# Nanobody variants against a DUF2922 domain-containing protein

Target, a DUF2922 domain-containing protein: MATTTKTLKLTFLNGEKKKNSITLGDALDNLTEEQVRQAMNTIASANVFEKDGVAYYETPQSASYVERTVSDIFNDGANSELASADKQD

Starting nanobody (VHH): QWQLVESGGGLVQAGGSLRLSCTASGFTYDDKLIGWYRQTAGNEREWVAFIYAYGIKTYADSVKGRFTISRDNAKNTVYLQMNSLKPEDTAVYYCAAYDTTTRRLSWGQGTPVTVSS

The predicted pose of the binder on its target:
């Protein structure tokens, strides 16, 4: 049985020119380039994500939908509650 | 003039849960960056979680996986669900709304949260 997840990954450069990303598992499908650029520009222009003088999300760099498919060869320890809880934001 | 009103704080044992609410009046928040900060004694406020358009959410590393931010547009309210609380989560929690046009941050009054061990 195969399980596929789709996430939106927004990548910024921080104030030290290192990559920081926001990954969203519940984001809307089919966002346009214009919508995503406008949203990332809004996040970057906000002065609310600074820590220790370094902005977390300073320069938008890329955005991608990322699909991950897991096909089990076997899974002897599966519990439906634990399996459903292993997804991240 | 617009206002933010927090509720839901209180005393809870470690491992417990609380849900904070932030209701806005005088504006709609669907085009704003809205979220939560917290402040411990002797320290500056630190961001905790924010929500924006299209389901965009971001969390501080210290709360990722334990806290969930959400909103209800019909009630003009943003929620912070705090699970698996730890004593280090003890703080006054502030709702904040950022208007990118005016570059103005508005704050609520704060709601204290105490997590006992």
């Amino acid at each position: 049985m195969a399980t596929t997840t789709k996430t939106l990954k927004l990548t910024f450069l921080n104030g030290e020119k290192k990559k920081n990303s926001i990954t969203l598992g519940d984001a809307l499908d089919n966002l346009t380039e214009e919508q995503v650029r406008q949203a990332m520009n809004t996040i970057a222009s906000a002065n609310v994500f600074e820590k220790d003088g370094v902005a977390y999300y300073e320069t938008p760099q890329s955005a991608s939908y990322v699909e991950r498919t897991v096909s089990d060869i076997f899974n002897d320890g599966a519990n439906s509650e634990l399996a459903s809880a292993d997804k991240q934001d | 003039q617009w206002q933010l009103v927090e509720s839901g704080g209180g005393l809870v044992q470690a491992g417990g849960s609380l849900r904070l609410s932030c209701t806005a009046s005088g504006f709609t928040y669907d085009d704003k960056l809205i979220g939560w900060y917290r402040q411990t004694a002797g320290n500056e406020r630190e961001w905790v979680a924010f929500i924006y358009a299209y389901g965009i959410k971001t969390y501080a590393d210290s709360v990722k996986g334990r806290f969930t931010i959400s909103r209800d547009n019909a009630k003009n309210t943003v929620y912070l669900q705090m699970n698996s609380l730890k004593p280090e989560d003890t703080a006054v929690y502030y709702c904040a709304a950022y208007d990118t046009t005016t570059r103005r941050l508005s704050w609520g009054q704060g709601t204290p949260v105490t997590v006992s061990s």

The site on the target includes a strand (Ser21 to Leu24), a loop (Asp26 to Leu31), a helix face (Gln35 to Ala46) and the loop residues Val48, Phe49 and Tyr57. Numbering is sequential along each chain and follows no antibody scheme. All structures and outcomes are computed, and none has been checked by experiment.

Each variant edits the best design so far, and its edits carry forward only if it ranks higher.

## p.Tyr52Trp

Compared with the starting design, the binder carrying p.Tyr52Trp shows a predicted loss of affinity. In CDR2, Tyr52 rests against target Ala39 and Thr42 and hydrogen-bonds to the latter. The variant cannot be placed reliably, but tryptophan may be too bulky beside the helix.

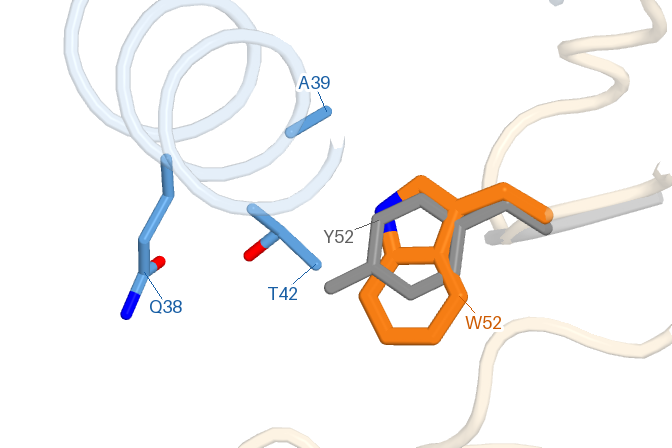
The p.Tyr52Trp edit, with the old side chain in gray, the new one in orange and target Gln38, Ala39 and Thr42 in blue. These views use one predicted model apiece and draw its polar contacts as dashes; the description keeps to bonds found in a majority of the models.

## p.Tyr54Leu, p.Lys57Thr and p.Thr58Tyr

With p.Tyr54Leu, p.Lys57Thr and p.Thr58Tyr, all in CDR2, affinity is estimated to be lower than that of the best design so far. Beforehand, Tyr54 contacts target Leu31, Gln35 and Ala39, and Lys57 forms a salt bridge with target Asp26. Thr58 meets target Ile22 and Phe49 and hydrogen-bonds to target Tyr57. No dependable complex emerges, and the loss cannot be assigned to one edit.

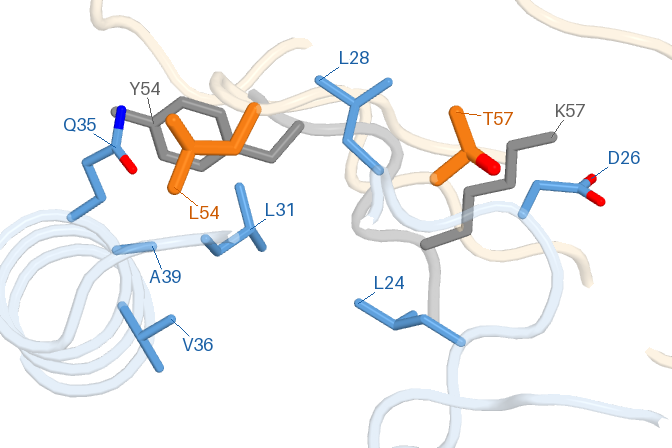
The p.Tyr54Leu and p.Lys57Thr edits with target Asp26, Leu31, Gln35 and Ala39.

## p.Ile56Asn

With p.Ile56Asn, affinity is expected to fall sharply. Ile56 of CDR2 sits among target Leu10, Leu24 and Ile43. The new arrangement is uncertain, but a polar amide would probably give up water there without finding hydrogen-bond partners.

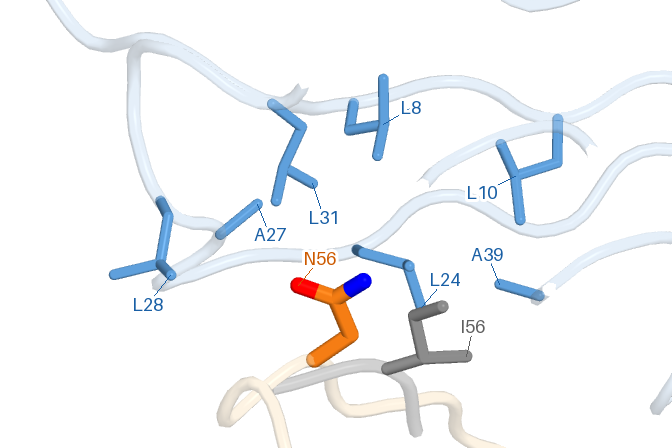
The p.Ile56Asn edit with target Leu10, Leu24 and Ala39.

## p.Ile56Tyr

Against the best design so far, p.Ile56Tyr brings a large predicted loss of affinity. The model cannot settle on a binding mode. The hydrophobic patch of target Leu10, Leu24 and Ile43 accommodates isoleucine but may lack room for a long, hydroxyl-tipped ring.

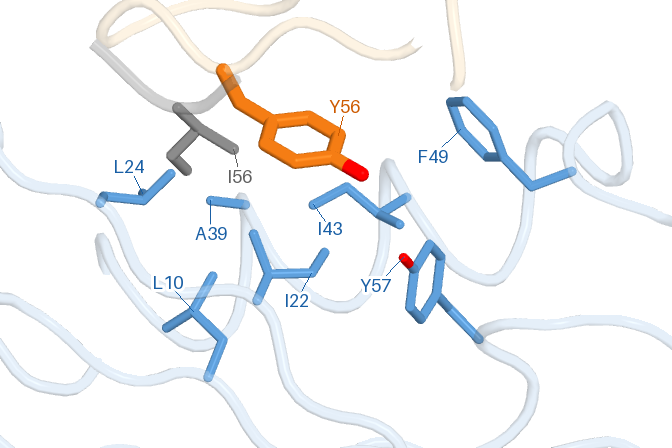
The p.Ile56Tyr edit with target Leu10, Leu24 and Ile43.

## p.Tyr54Gln

The p.Tyr54Gln variant's estimated affinity is below that of the best design so far. Its contacts are unresolved. A flexible, polar glutamine is plausibly a poor substitute for the broad ring that covers target Leu31, Gln35 and Ala39.

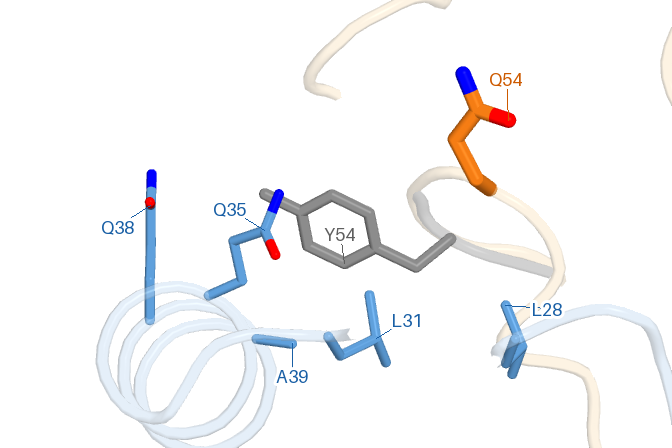
The p.Tyr54Gln edit with target Leu31, Gln35 and Ala39.

## p.Phe50Tyr, p.Tyr54Ser and p.Thr100Val

Given p.Phe50Tyr, p.Tyr54Ser and p.Thr100Val together, affinity is predicted to drop steeply. Before the edits, Phe50 of CDR2 lies against target Val48 and Phe49, and Thr100 of CDR3 against target Thr42. The variant has no trustworthy placement. Removing the Tyr54 ring from the target helix or adding a hydroxyl beside nonpolar residues could each contribute.

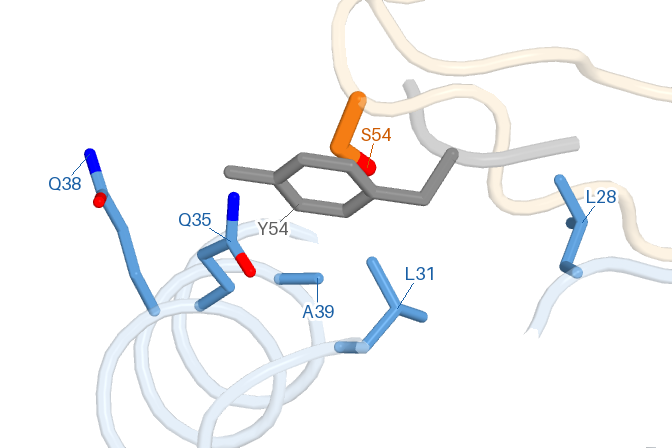
The p.Tyr54Ser edit with target Leu31, Gln35 and Ala39.

## p.Gly55Asn

The binder carrying p.Gly55Asn shows a predicted gain in affinity and becomes the best design so far. Gly55 of CDR2 only grazes target Leu24, whereas asparagine hydrogen-bonds to target Asp26, including its backbone. Offering an amide to this polar loop residue likely explains the gain.

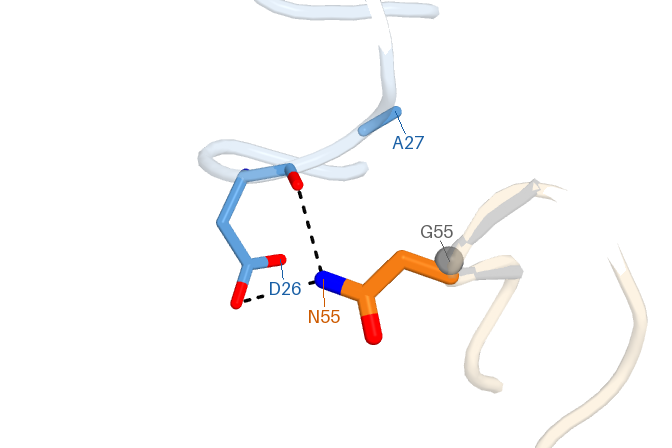
The p.Gly55Asn edit with target Asp26 and Ala27.

## p.Tyr52Thr

The p.Tyr52Thr variant's affinity is estimated to be close to that of the best design so far, so Tyr52 stays. Threonine keeps contact with target Ala39 and Ile43 but loses Thr42. Nearby, binder Tyr54 trades target Leu28 and Ala39 for a hydrogen bond and packing with Gln38, and binder Ile56 reaches target Ala39. These shifts may roughly cancel.

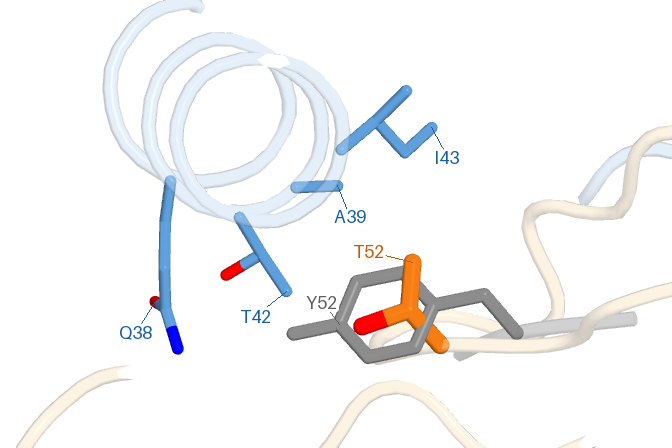
The p.Tyr52Thr edit with target Ala39, Thr42 and Ile43.

## p.Tyr54Asn

With p.Tyr54Asn, affinity is expected to decrease greatly. Tyr54 at this stage spans target Leu28, Leu31, Gln35 and Ala39. The variant's geometry is unreliable, but a short amide probably cannot bridge loop and helix as the ring does.

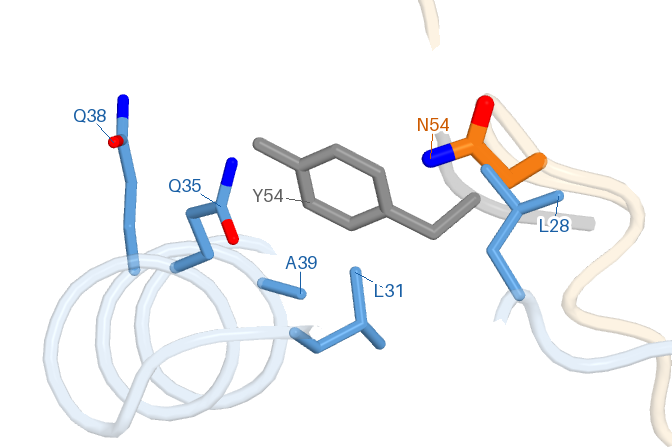
The p.Tyr54Asn edit with target Leu28, Leu31, Gln35 and Ala39.

## p.Lys57Thr, p.Thr58Tyr and p.Leu105Trp

Relative to the best design so far, the binder carrying p.Lys57Thr, p.Thr58Tyr and p.Leu105Trp gains predicted affinity, and all three edits carry forward. Thr57 gives up the salt bridge to target Asp26. Tyr58 lies along target Ile22 and Leu24, leaving target Phe49 and Tyr57. In CDR3, Trp105 keeps leucine's contact with target Val48 and adds target Ala46, with a hydrogen bond to its backbone that a leucine side chain cannot make.

Binder Tyr54 also gains hydrogen bonds to target Gln38 and the Leu28 backbone. The same edits at 57 and 58 ranked lower alongside p.Tyr54Leu, so context appears to matter, and no single edit can take the credit.

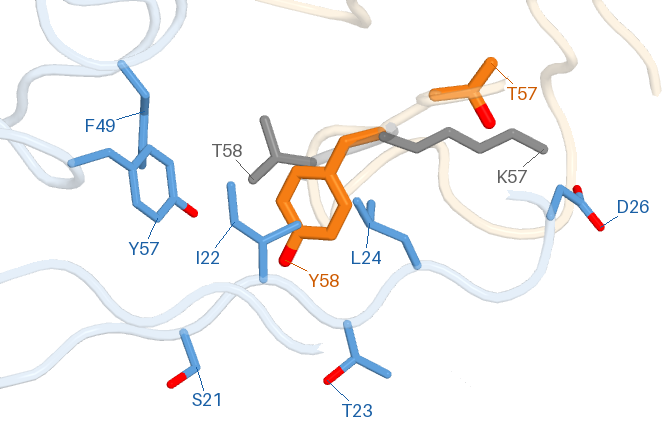
The p.Thr58Tyr and p.Lys57Thr edits with target Ile22, Leu24, Asp26 and Tyr57.

## p.Thr57Ala

The p.Thr57Ala variant's estimated affinity exceeds that of the best design so far, and the edit is kept. Threonine only skims target Leu24 and Asp26, and alanine just brushes Leu24. Binder Leu33 gains contact with target Ile43, but the local contacts do not explain the improvement.

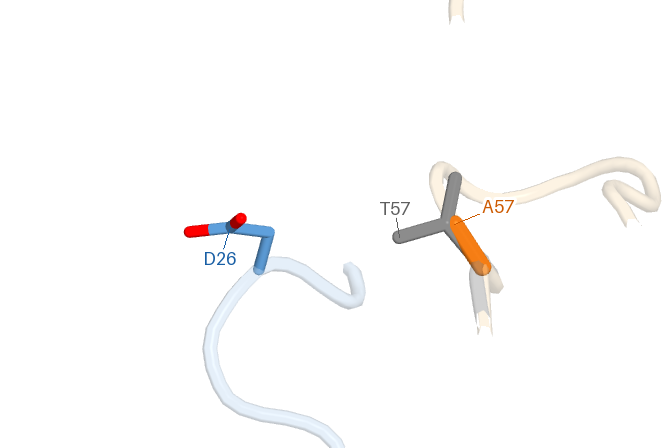
The p.Thr57Ala edit with target Asp26.

## p.Tyr58Met

After p.Tyr58Met, affinity is predicted to fall a long way. Methionine retains target Ile22 but exchanges Leu24 for Ile43 and Phe49. Binder Leu33 and Phe50 lose target Ile43, and framework Tyr37 loses its hydrogen bond to the target Val48 backbone. The flexible chain may unsettle its neighbours while covering the strand less well.

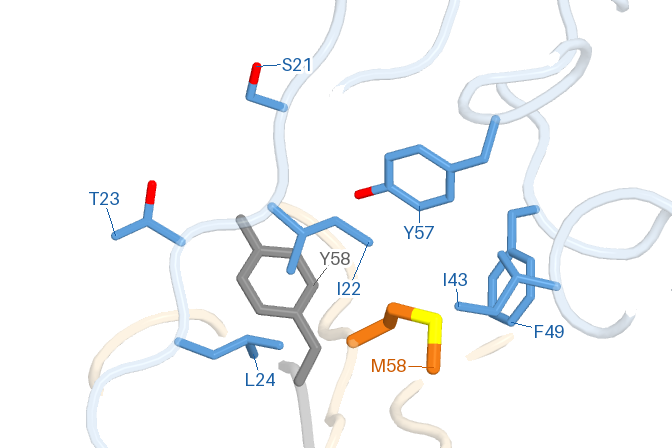
The p.Tyr58Met edit with target Ile22, Leu24, Ile43 and Phe49.

## p.Tyr98Arg

Compared with the best design so far, p.Tyr98Arg shows a large computed loss of affinity. Tyr98 of CDR3 leans on target Ser45 and Ala46 and hydrogen-bonds to the serine's side chain and backbone. No convincing complex is found with arginine, whose flexible, charged chain presumably cannot reproduce that fit at the helix end.

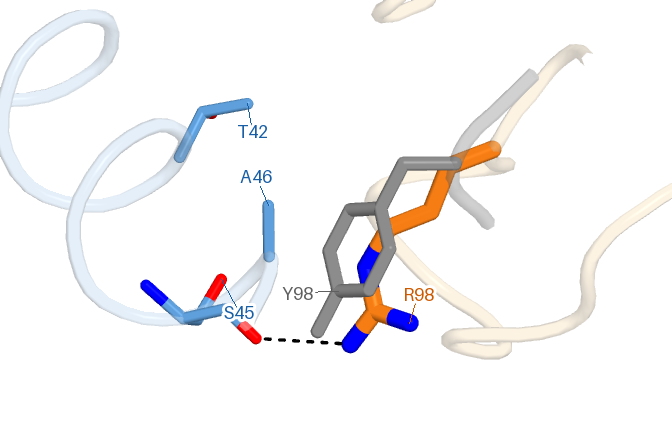
The p.Tyr98Arg edit with target Thr42, Ser45 and Ala46.

## p.Tyr58Arg

The p.Tyr58Arg variant's affinity is estimated to be far below that of the best design so far. Arginine touches target Ile22 but loses Leu24. Binder Tyr54 loses its hydrogen bond to target Gln38, although binder Asn55 regains one to the target Asp26 backbone. As with methionine, uncovering Leu24 may be costly, and a charge is ill suited to this nonpolar surface.

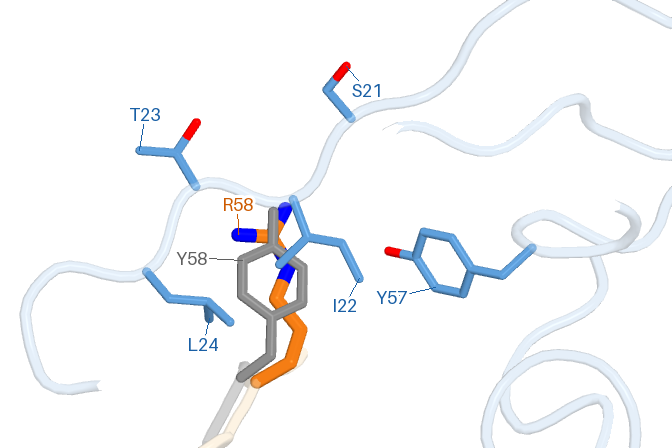
The p.Tyr58Arg edit with target Ile22 and Leu24.

## p.Tyr52Ala

With p.Tyr52Ala, a steep decrease in affinity is expected. Tyrosine's contacts with target Ala39 and Thr42 vanish, and alanine makes no lasting ones. Binder Tyr37 and Tyr54 also lose their hydrogen bonds to the target backbone. Since threonine is tolerated in an earlier background, the position seems to need enough side chain to reach the helix, though not necessarily a ring.

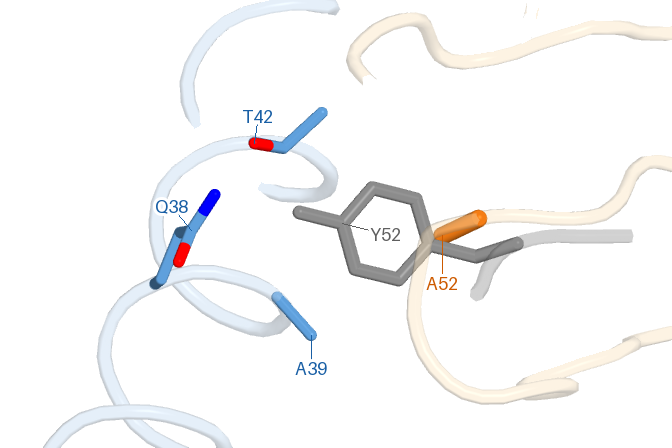
The p.Tyr52Ala edit with target Gln38, Ala39 and Thr42.

## p.Arg103Ser

The binder carrying p.Arg103Ser shows essentially no change in predicted affinity, and the edit is not kept. Either side chain at this CDR3 position makes only glancing contact with target Ser45, which suggests a peripheral role.

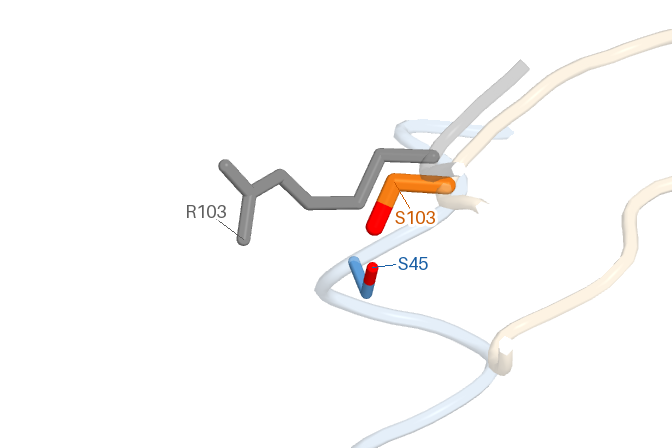
The p.Arg103Ser edit with target Ser45.

## p.Leu33Tyr

The p.Leu33Tyr variant's estimated affinity is much lower than that of the best design so far. Leu33 of CDR1 nestles against target Thr42, Ile43 and Val48. The variant cannot be positioned with confidence, but a larger, more polar ring probably crowds this mostly hydrophobic spot.

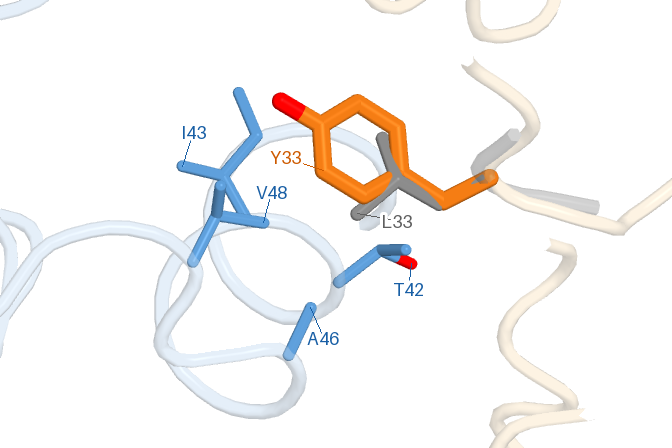
The p.Leu33Tyr edit with target Thr42, Ile43 and Val48.

## p.Tyr29Val

With p.Tyr29Val, affinity is predicted to increase, and the edit is kept. Neither residue at this CDR1 position touches the target consistently, so the contacts leave the gain unexplained.

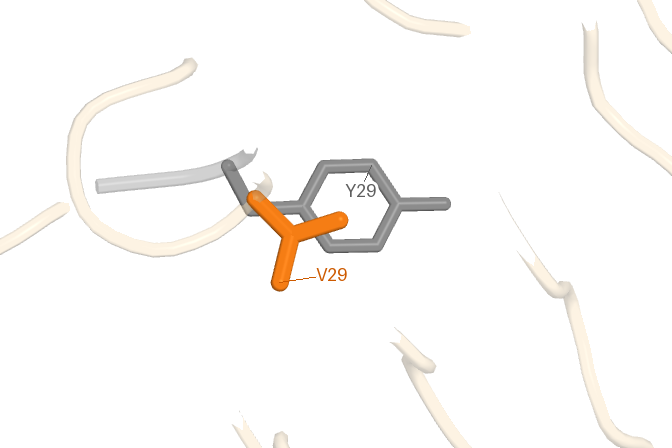
The p.Tyr29Val edit, with no target residue close enough to be drawn.

## The resulting design

The best design overall carries p.Tyr29Val, p.Gly55Asn, p.Lys57Ala, p.Thr58Tyr and p.Leu105Trp. It ranks far above the start, and its interface is predicted with confidence.

Final sequence: QWQLVESGGGLVQAGGSLRLSCTASGFTVDDKLIGWYRQTAGNEREWVAFIYAYNIAYYADSVKGRFTISRDNAKNTVYLQMNSLKPEDTAVYYCAAYDTTTRRWSWGQGTPVTVSS

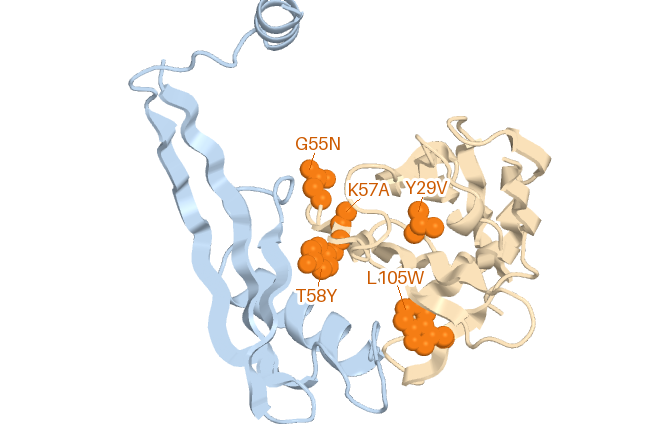
The whole final complex, with the target in pale blue, the binder in pale orange and side chains that differ from the start as orange spheres.

## What this target wants from a binder

The predictions favor a closely fitted hydrophobic centre. Aliphatic side chains suit binder position 33, against target Thr42 and Ile43, and position 56, against target Leu24. Binder Phe50 meets target Ile22, Ile43 and Val48, and framework Trp47 meets target Phe49, though neither is varied alone. At binder position 58, tyrosine across target Ile22 and Leu24 is strongly preferred to methionine or arginine. Position 52 needs to reach the helix, as tyrosine and threonine both do.

Around this centre, the predictions favor aromatic residues that combine packing with hydrogen bonds: binder Tyr54 at target Leu28, Leu31, Gln35 and Gln38, and binder Tyr98 at target Ser45 and Ala46. Binder Trp105 fits the pattern but is tested only in combination, and framework Tyr37 adds a hydrogen bond to the target Val48 backbone. Asparagine is favored over glycine at binder position 55, although in the final model it rests against target Ala27 and Leu28 without its earlier bonds to Asp26. Binder Ala57 and Val29 are favored for reasons the contacts do not reveal.

On the binder, the predictions argue against tyrosine at 33 or 56, asparagine at 56, amides in place of the ring at 54, alanine or tryptophan at 52, and arginine at 58 or 98.